# Mutating a nanobody against Nitrogen utilization protein B

The target is Nitrogen utilization protein B from an unclassified Candidatus Pelagibacter.

Target sequence: MYEQIRLIIVQKIYEKITSSNKDIKFKKHPYIRYIKKIFYAYFEREIDLEKILKKHLDNTKINFNNIDLLLKIILKASIYELCYVKKTPSKVVIDEYLNVTARFYDTNQKKLVNAILDSVYKSQ

Starting nanobody, numbered sequentially along the chain: EVQLVESGGGLVQPGGSLRLSCTTSTSNFRFYTMGWYRQAPGKQRELVASIMGEGLTKYADSMKGRFTISRDNARNTVFLEMNNLTTEDTAVYYCNAERKRVYRPSYNYWGQGTQVTVSS

Computed backbone of the complex, before any changes:
């Protein structure tokens, strides 16, 4: 079985940020073109994604600088799909990224991701 | 409280290999980012490598691909495989366990350290 698309995207972005001078390689996947699209768009749009994230964090008690790297990646990648792609129903995107979050974090981080993405969705 | 027990240190000749292990006492091991740090005499403690519960890794640039971090979540154990050791790798190696929290400081625990000595 192929790995979940959003898990692959998040992991490759993390690898790119944390690895010095390494080419990022992608395994064969039926959705490889979509995975690469999101991966490269993340870096192209990162400043804008970060602005959106910070805007919606203002509705919480969480300081942007206190959010760890992987959680920021999950939030920014999901914001990209919600705001720029719009082919997948927003509720599916949110649910998929909540599943990714649950792979790495407990309920408290999952609740934060849900609150932010719901806020982004409702602003559409 | 999380207890960390390192093992596998010792004396080795240049070019040799060692495998460090660190076993933890927590039932929530999968949520901890495990790390290996080292401190040589007169130097600051530095990151060697870290690994998140799903296997995402980070390595310090100084390793140059000689070290491999891995974890066994079923055994609450993290490993550091060290190859092509040089005298520059002589240090006390410390196991670290960190768990990020949303509204509070991270849990952060350290082992007692294990000595690695590389001498010709």
């Amino acid at each position: 079985m192929y790995e979940q698309i959003r898990l692959i995207i998040v992991q490759k972005i993390y690898e790119k940020i944390t690895s010095s001078n390494k080419d990022i390689k992608f395994k064969k996947h039926p959705y490889i073109r979509y995975i690469k699209k999101i991966f490269y768009a993340y870096f192209e749009r990162e400043i804008d994604l970060e602005k959106i994230l910070k805007k919606h964090l203002d509705n919480t008690k969480i300081n942007f600088n206190n959010i760890d790297l992987l959680l920021k990646i999950i939030l920014k990648a999901s914001i990209y799909e919600l705001c720029y792609v719009k082919k997948t129903p927003s509720k599916v995107v949110i649910d998929e990224y909540l599943n990714v979050t649950a792979r790495f974090y407990d309920t408290n981080q999952k609740k934060l991701v849900n609150a932010i993405l719901d806020s982004v969705y409702k602003s559409q | 409280e999380v207890q960390l027990v390192e093992s596998g240190g010792g004396l080795v000749q240049p070019g040799g290999s060692l495998r460090l292990s660190c076993t933890t006492s927590t039932s929530n091991f999968r949520f901890y980012t495990m790390g290996w740090y080292r401190q040589a005499p007169g130097k600051q403690r530095e990151l060697v490598a870290s690994i998140m519960g799903e296997g995402l890794t980070k390595y310090a640039d100084s390793m140059k691909g000689r070290f491999t971090i891995s974890r066994d979540n079923a055994r609450n154990t993290v490993f550091l495989e060290m190859n092509n050791l040089t005298t520059e790798d002589t240090a006390v190696y410390y196991c670290n366990a960190e768990r990020k929290r949303v509204y509070r400081p991270s849990y952060n625990y350290w082992g007692q350290g294990t000595q690695v000595t590389v001498s010709s």

All structures and binding changes here are a model's predictions, not measurements.

## Step 1: p.Glu54Asp

The binder's Glu54, in CDR2, lies against the target's Arg103 and Phe104 and forms a salt bridge with that arginine. The model suggests that p.Glu54Asp leaves affinity far lower than before, so the starting design remains the incumbent.

The variant cannot be placed reliably on the target. Aspartate keeps the charge but is one carbon shorter, which may put it in a less comfortable spot.

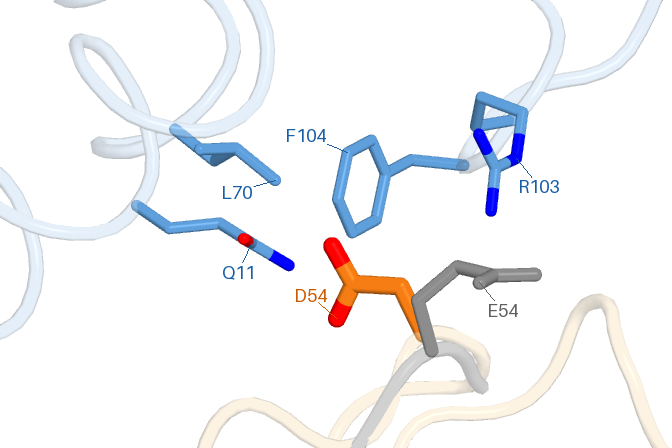
p.Glu54Asp laid onto the earlier pose, with the old side chain gray, the new one orange, and target residues including Arg103 and Phe104 blue. Throughout, dashed lines are the polar contacts of just the one model drawn; the text follows the consensus of the predictions, so the two can differ.

## Step 2: p.Lys58Arg

Lys58 in CDR2 rests on Thr18, in a target helix. The binder bearing p.Lys58Arg is predicted to stick better than the incumbent, and replaces it.

Arg58 still meets Thr18, and the binder's Met52 gains contact with the target's Phe104. Arginine keeps the positive charge and has a broader, flatter tip, which may help CDR2 settle.

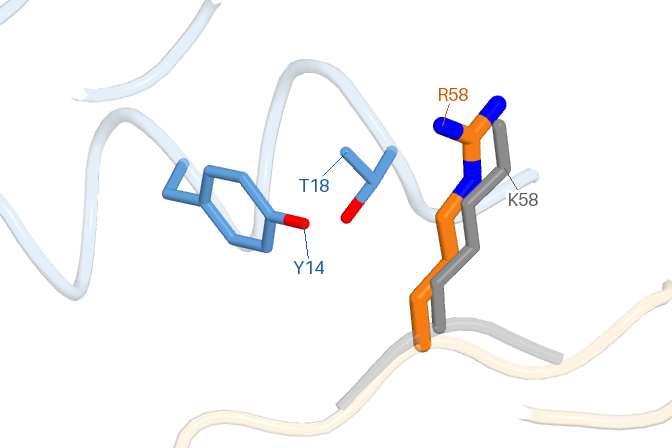
p.Lys58Arg beside the target's Tyr14 and Thr18.

## Step 3: p.Glu54Asp + p.Leu56Phe + p.Arg99Tyr

Glu54 pairs with the target's Arg103, while Leu56, also in CDR2, sits among the target's Gln11, Tyr14, Leu70 and Phe104. Arg99 in CDR3 forms a salt bridge with the target's Asp106. If these mutations go ahead, the incumbent is expected to be by far the better binder, so it stays.

No dependable binding mode emerges. Since p.Glu54Asp was already damaging alone, the other two mutations cannot be judged here.

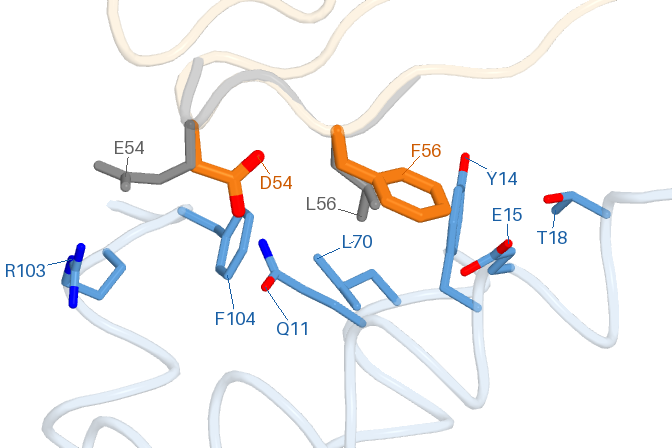
p.Glu54Asp + p.Leu56Phe laid onto the earlier pose, near the target's Tyr14, Leu70, Arg103 and Phe104.

## Step 4: p.Leu56Ile

The binder's Leu56 occupies a largely hydrophobic site between target helices, lined by Gln11, Tyr14, Leu70 and Phe104. The model suggests that p.Leu56Ile leaves affinity much lower, and it is dropped.

The variant's position on the target is uncertain. Isoleucine matches leucine in size but branches closer to the backbone, so shape seems to matter here as well as hydrophobicity.

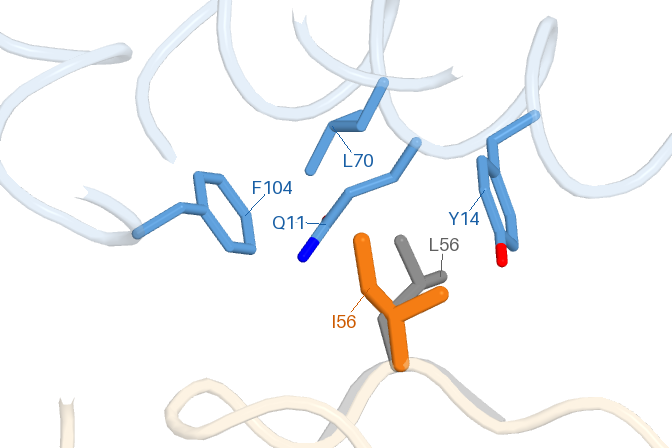
p.Leu56Ile among the target's Gln11, Tyr14, Leu70 and Phe104.

## Step 5: p.Leu56Arg

The same leucine, nestled against the target's Tyr14, Leu70 and Phe104, now becomes arginine. The binder bearing p.Leu56Arg is predicted to stick far worse than the incumbent, which is kept.

Again the model finds no convincing arrangement. A long, charged side chain probably pays a high price for leaving water to enter this greasy site.

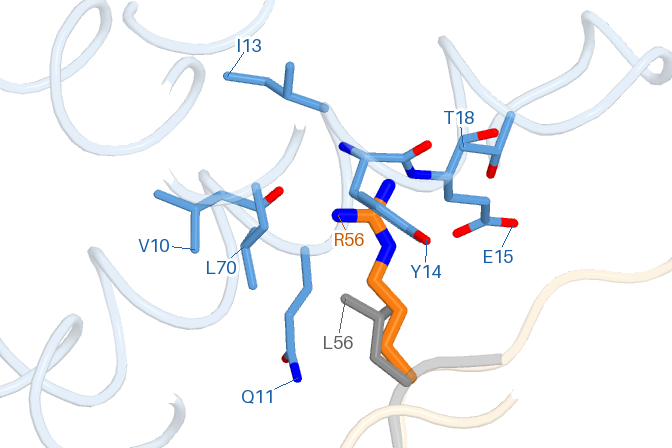
p.Leu56Arg laid onto the earlier pose, near the target's Gln11, Tyr14, Glu15 and Leu70.

## Step 6: p.Tyr103Phe

The binder's Tyr103, in CDR3, leans on Ile62 in a target loop. If p.Tyr103Phe goes ahead, the incumbent is expected to be the better binder, so tyrosine stays.

Phenylalanine lacks only the hydroxyl group and still touches Ile62. The contacts do not explain the loss.

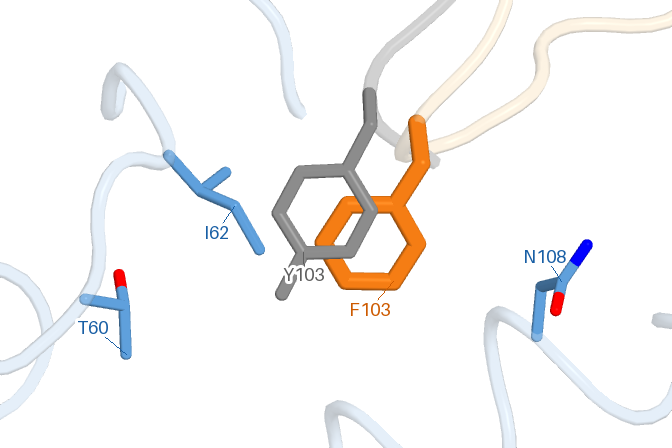
p.Tyr103Phe near the target's Thr60, Ile62 and Asn108.

## Step 7: p.Phe31His

Phe31 in CDR1 lies against the target's loop residues Tyr105 and Asp106. The model suggests that p.Phe31His leaves affinity far below the incumbent's, and it is discarded.

His31 makes no lasting contact with the target. Its smaller, more polar ring is probably a poor substitute for phenylalanine's nonpolar face.

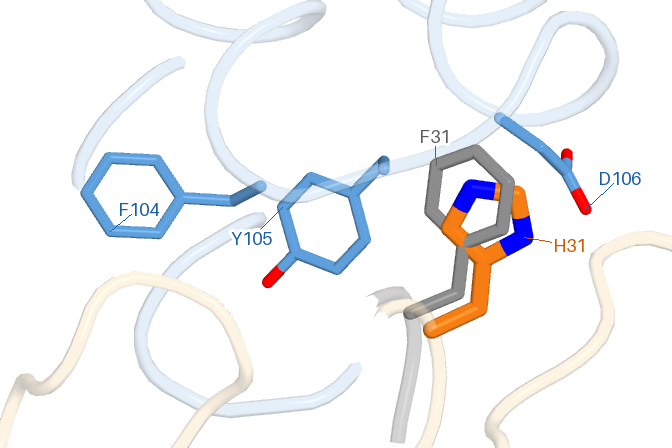
p.Phe31His beside the target's Phe104, Tyr105 and Asp106.

## Step 8: p.Leu56Pro

Leu56 reaches from CDR2 to the target's Gln11, Tyr14, Leu70 and Phe104. The binder bearing p.Leu56Pro is predicted to hold on much less well than the incumbent, so leucine remains.

Pro56 keeps the other contacts but misses Leu70, and the binder's Met52 loses the target's Phe104. Proline is likely too short to fill the site, and its rigid backbone may distort the loop.

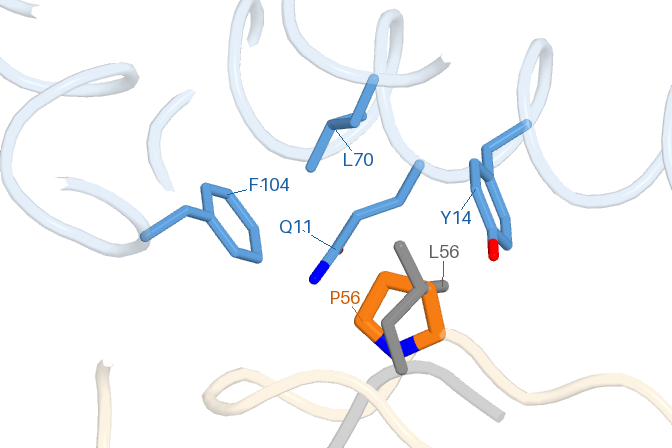
p.Leu56Pro with the target's Gln11, Tyr14, Leu70 and Phe104.

## Step 9: p.Met52Ile + p.Arg99Lys + p.Arg101Gln

Met52 in CDR2 touches the target's Leu70 and Phe104. In CDR3, Arg99 pairs with the target's Asp106, and Arg101 only grazes its Gln109. If these mutations go ahead, the incumbent is expected to be outperformed, so all three are carried forward.

Ile52 reaches the target's Tyr14 as well as Leu70 and Phe104. Lys99 preserves the salt bridge, Gln101 stays marginal, and the binder's Glu54 no longer nestles against the target's Arg103 and Phe104, though its salt bridge persists. A snugger fit at 52 is plausible, but no mutation can be credited separately.

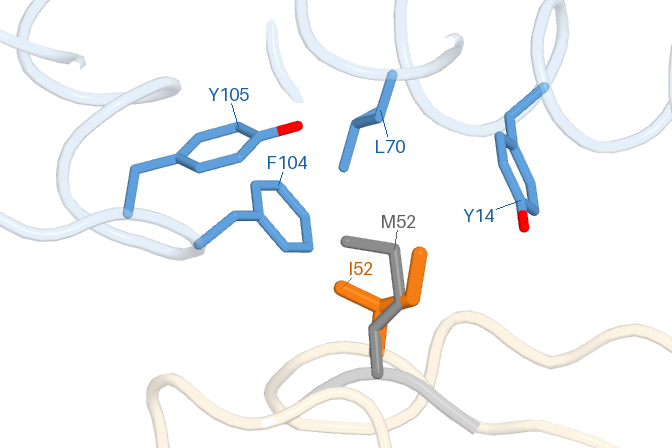
p.Met52Ile among the target's Tyr14, Leu70, Phe104 and Tyr105.

## Step 10: p.Tyr103Gly

This mutation removes the binder's Tyr103 side chain, which rests on the target's Ile62. The model suggests that p.Tyr103Gly leaves affinity about where it was, and the incumbent is unchanged.

Gly103 has no persistent target contact, so the ring appears dispensable. Why phenylalanine fared worse in step 6 remains unclear.

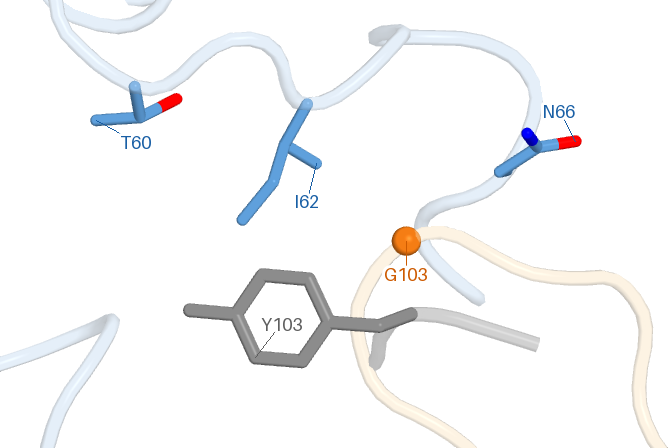
p.Tyr103Gly near the target's Thr60, Ile62 and Asn66.

## Step 11: p.Gly55Ile + p.Tyr103Gly

Gly55 in CDR2 has no regular partner on the target, while Tyr103 in CDR3 touches the target's Ile62. The binder bearing both mutations is predicted to stick better than the incumbent, and takes its place.

Ile55 now lies against Leu7 and Gln11 on a target helix, and Gly103 merely brushes Ile62. Because p.Tyr103Gly alone was neutral, the gain probably comes from isoleucine covering new surface. The binder's Glu54 also loses its salt bridge to the target's Arg103, so a lost bridge alone is unlikely to explain step 1.

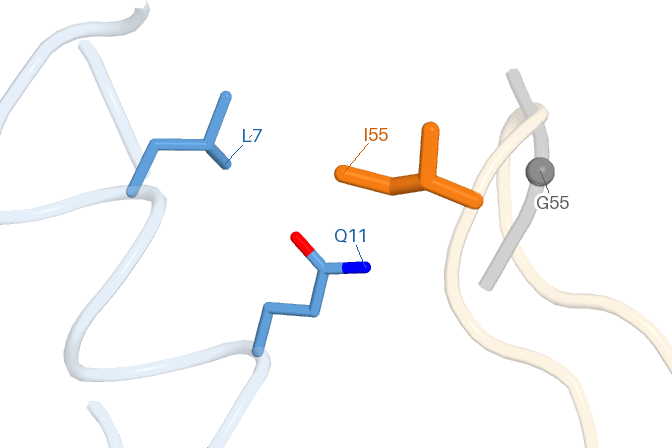
p.Gly55Ile beside the target's Leu7 and Gln11.

## Step 12: p.Leu56Lys + p.Arg58Gly

In CDR2, Leu56 fills the site around the target's Tyr14, Leu70 and Phe104, and Arg58 covers the target's Thr18. If this pair goes ahead, the incumbent is expected to be much the better binder, so it stays.

Neither new residue holds a contact, and the loop rearranges its grip. The binder's Ile52 loses Phe104, its Ile55 trades Leu7 for Tyr14, and its Thr57 hydrogen-bonds to Thr18. A charge at 56 echoes step 5, though the missing arginine may also contribute.

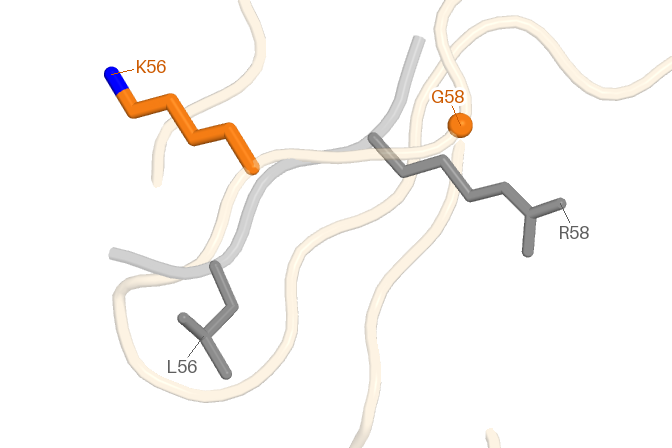
p.Leu56Lys + p.Arg58Gly, with the old binder laid onto the new pose and no target residue near enough to draw.

## Step 13: p.Leu56Tyr

Here an aromatic ring replaces the binder's Leu56 amid the target's Gln11, Tyr14, Leu70 and Phe104. The model suggests that p.Leu56Tyr leaves affinity far lower, and it is set aside.

The complex cannot be modelled with confidence. Tyrosine is probably too bulky for a site that fits leucine closely.

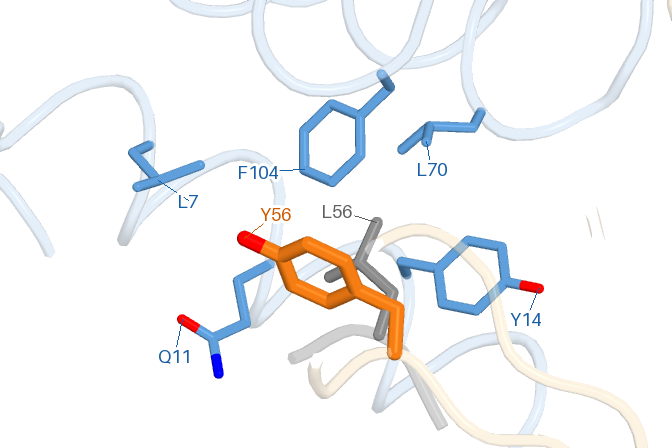
p.Leu56Tyr among the target's Leu7, Gln11, Tyr14, Leu70 and Phe104.

## Step 14: p.Phe31Trp + p.Ile55Pro + p.Arg58Gln

The binder's Phe31 now spans the target's Phe104, Tyr105 and Asp106. Its Ile55 meets Leu7 and Gln11, and its Arg58 meets Thr18. The binder bearing these three mutations is predicted to stick far worse than the incumbent, and none is kept.

Trp31 loses Asp106, Pro55 loses Leu7, and Gln58 still touches Thr18. Poorer packing in both CDR1 and CDR2 could be responsible, but the effects cannot be separated.

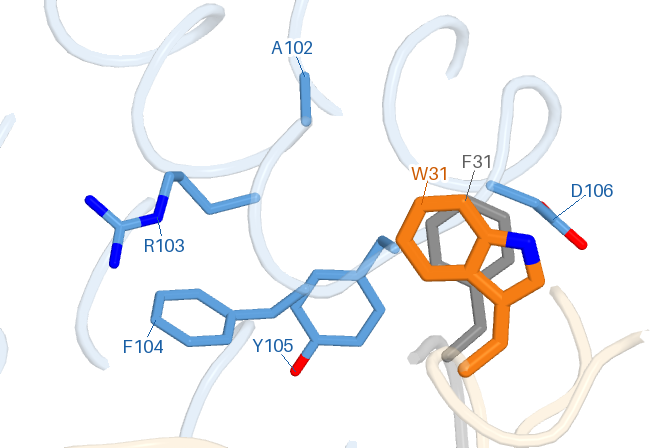
p.Phe31Trp near the target's Phe104, Tyr105 and Asp106.

## Step 15: p.Ile52Leu

Ile52 in CDR2 touches the target's Tyr14, Leu70 and Phe104. If p.Ile52Leu goes ahead, the incumbent is expected to bind better by a wide margin, so isoleucine stays.

Leu52 retains Leu70 but loses both aromatic partners. Leucine's branch lies farther from the backbone and apparently fits between them less well than isoleucine or flexible methionine. This mirrors step 4: these two isomers are not interchangeable at either position.

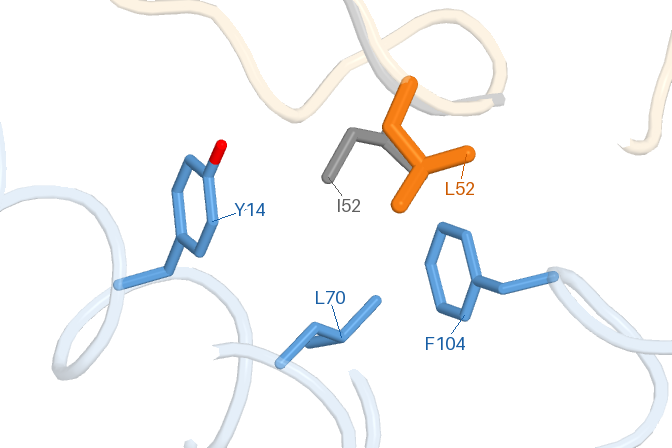
p.Ile52Leu with the target's Tyr14, Leu70 and Phe104.

## Step 16: p.Phe31Leu + p.Arg58Ser + p.Lys100Arg

The binder's Phe31 lies along the target's Phe104, Tyr105 and Asp106, and its Arg58 rests on Thr18. Lys100 in CDR3 touches the target's Asp68 and makes a backbone hydrogen bond to its Gln109. The model suggests that these mutations leave affinity far lower, so the incumbent stands.

Leu31 keeps only Tyr105, and Ser58 scarcely reaches Thr18. Arg100 turns to the target's Tyr105 and hydrogen-bonds to the Phe104 backbone. The binder's Gly103 gains a backbone hydrogen bond with the target's Asn66, but its Lys99 loses the salt bridge to Asp106. The new bonds seem not to repay the losses, though no single mutation can be blamed.

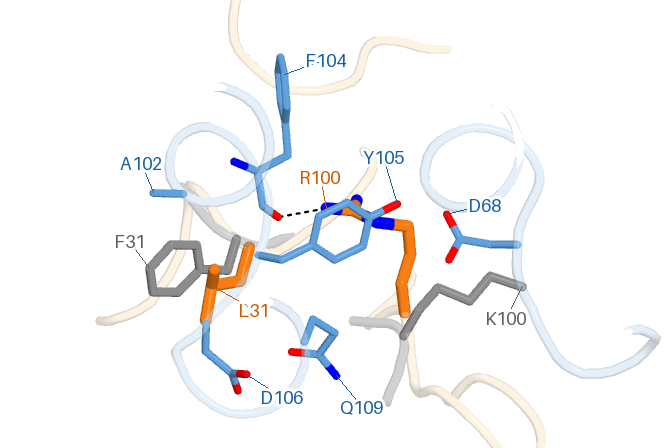
p.Lys100Arg + p.Phe31Leu near the target's Asp68, Phe104, Tyr105, Asp106 and Gln109.

## The resulting design

The best design is the one from step 11, carrying p.Met52Ile + p.Gly55Ile + p.Lys58Arg + p.Arg99Lys + p.Arg101Gln + p.Tyr103Gly. It is predicted to bind far better than the starting nanobody, with a confidently modelled interface.

Final sequence: EVQLVESGGGLVQPGGSLRLSCTTSTSNFRFYTMGWYRQAPGKQRELVASIIGEILTRYADSMKGRFTISRDNARNTVFLEMNNLTTEDTAVYYCNAEKKQVGRPSYNYWGQGTQVTVSS

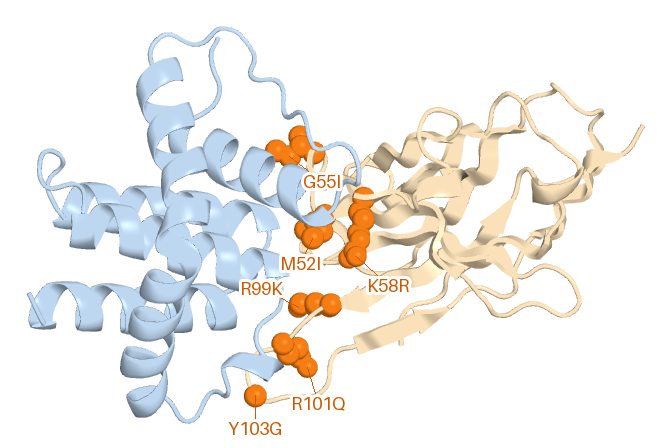
The whole final complex, with the target pale blue, the binder pale orange and the side chains that differ from the start as orange spheres.

## What this target wants from a binder

The predictions favor closely fitting hydrophobic side chains in CDR2: leucine at 56 and isoleucine at 52 against the target's Tyr14, Leu70 and Phe104, with isoleucine at 55 extending to its Leu7 and Gln11. They also favor arginine at 58 over the target's Thr18, and phenylalanine at CDR1 position 31 along the target's Phe104 to Asp106.

In CDR3, the better designs keep a positive charge at 99 facing the target's Asp106, and lysine at 100 beside its Asp68 and Gln109. The binder's Val102 touches the target's Ile62, Asn108 and Gln109, and its framework Asp61 hydrogen-bonds to Ser20, but neither was varied. Binder position 103 can do without a side chain.

The predictions argue against charge, rings or altered branching at binder position 56, and against leucine at 52, histidine at 31, aspartate at 54 and phenylalanine at 103. Even a chemically conservative swap can be costly against this target.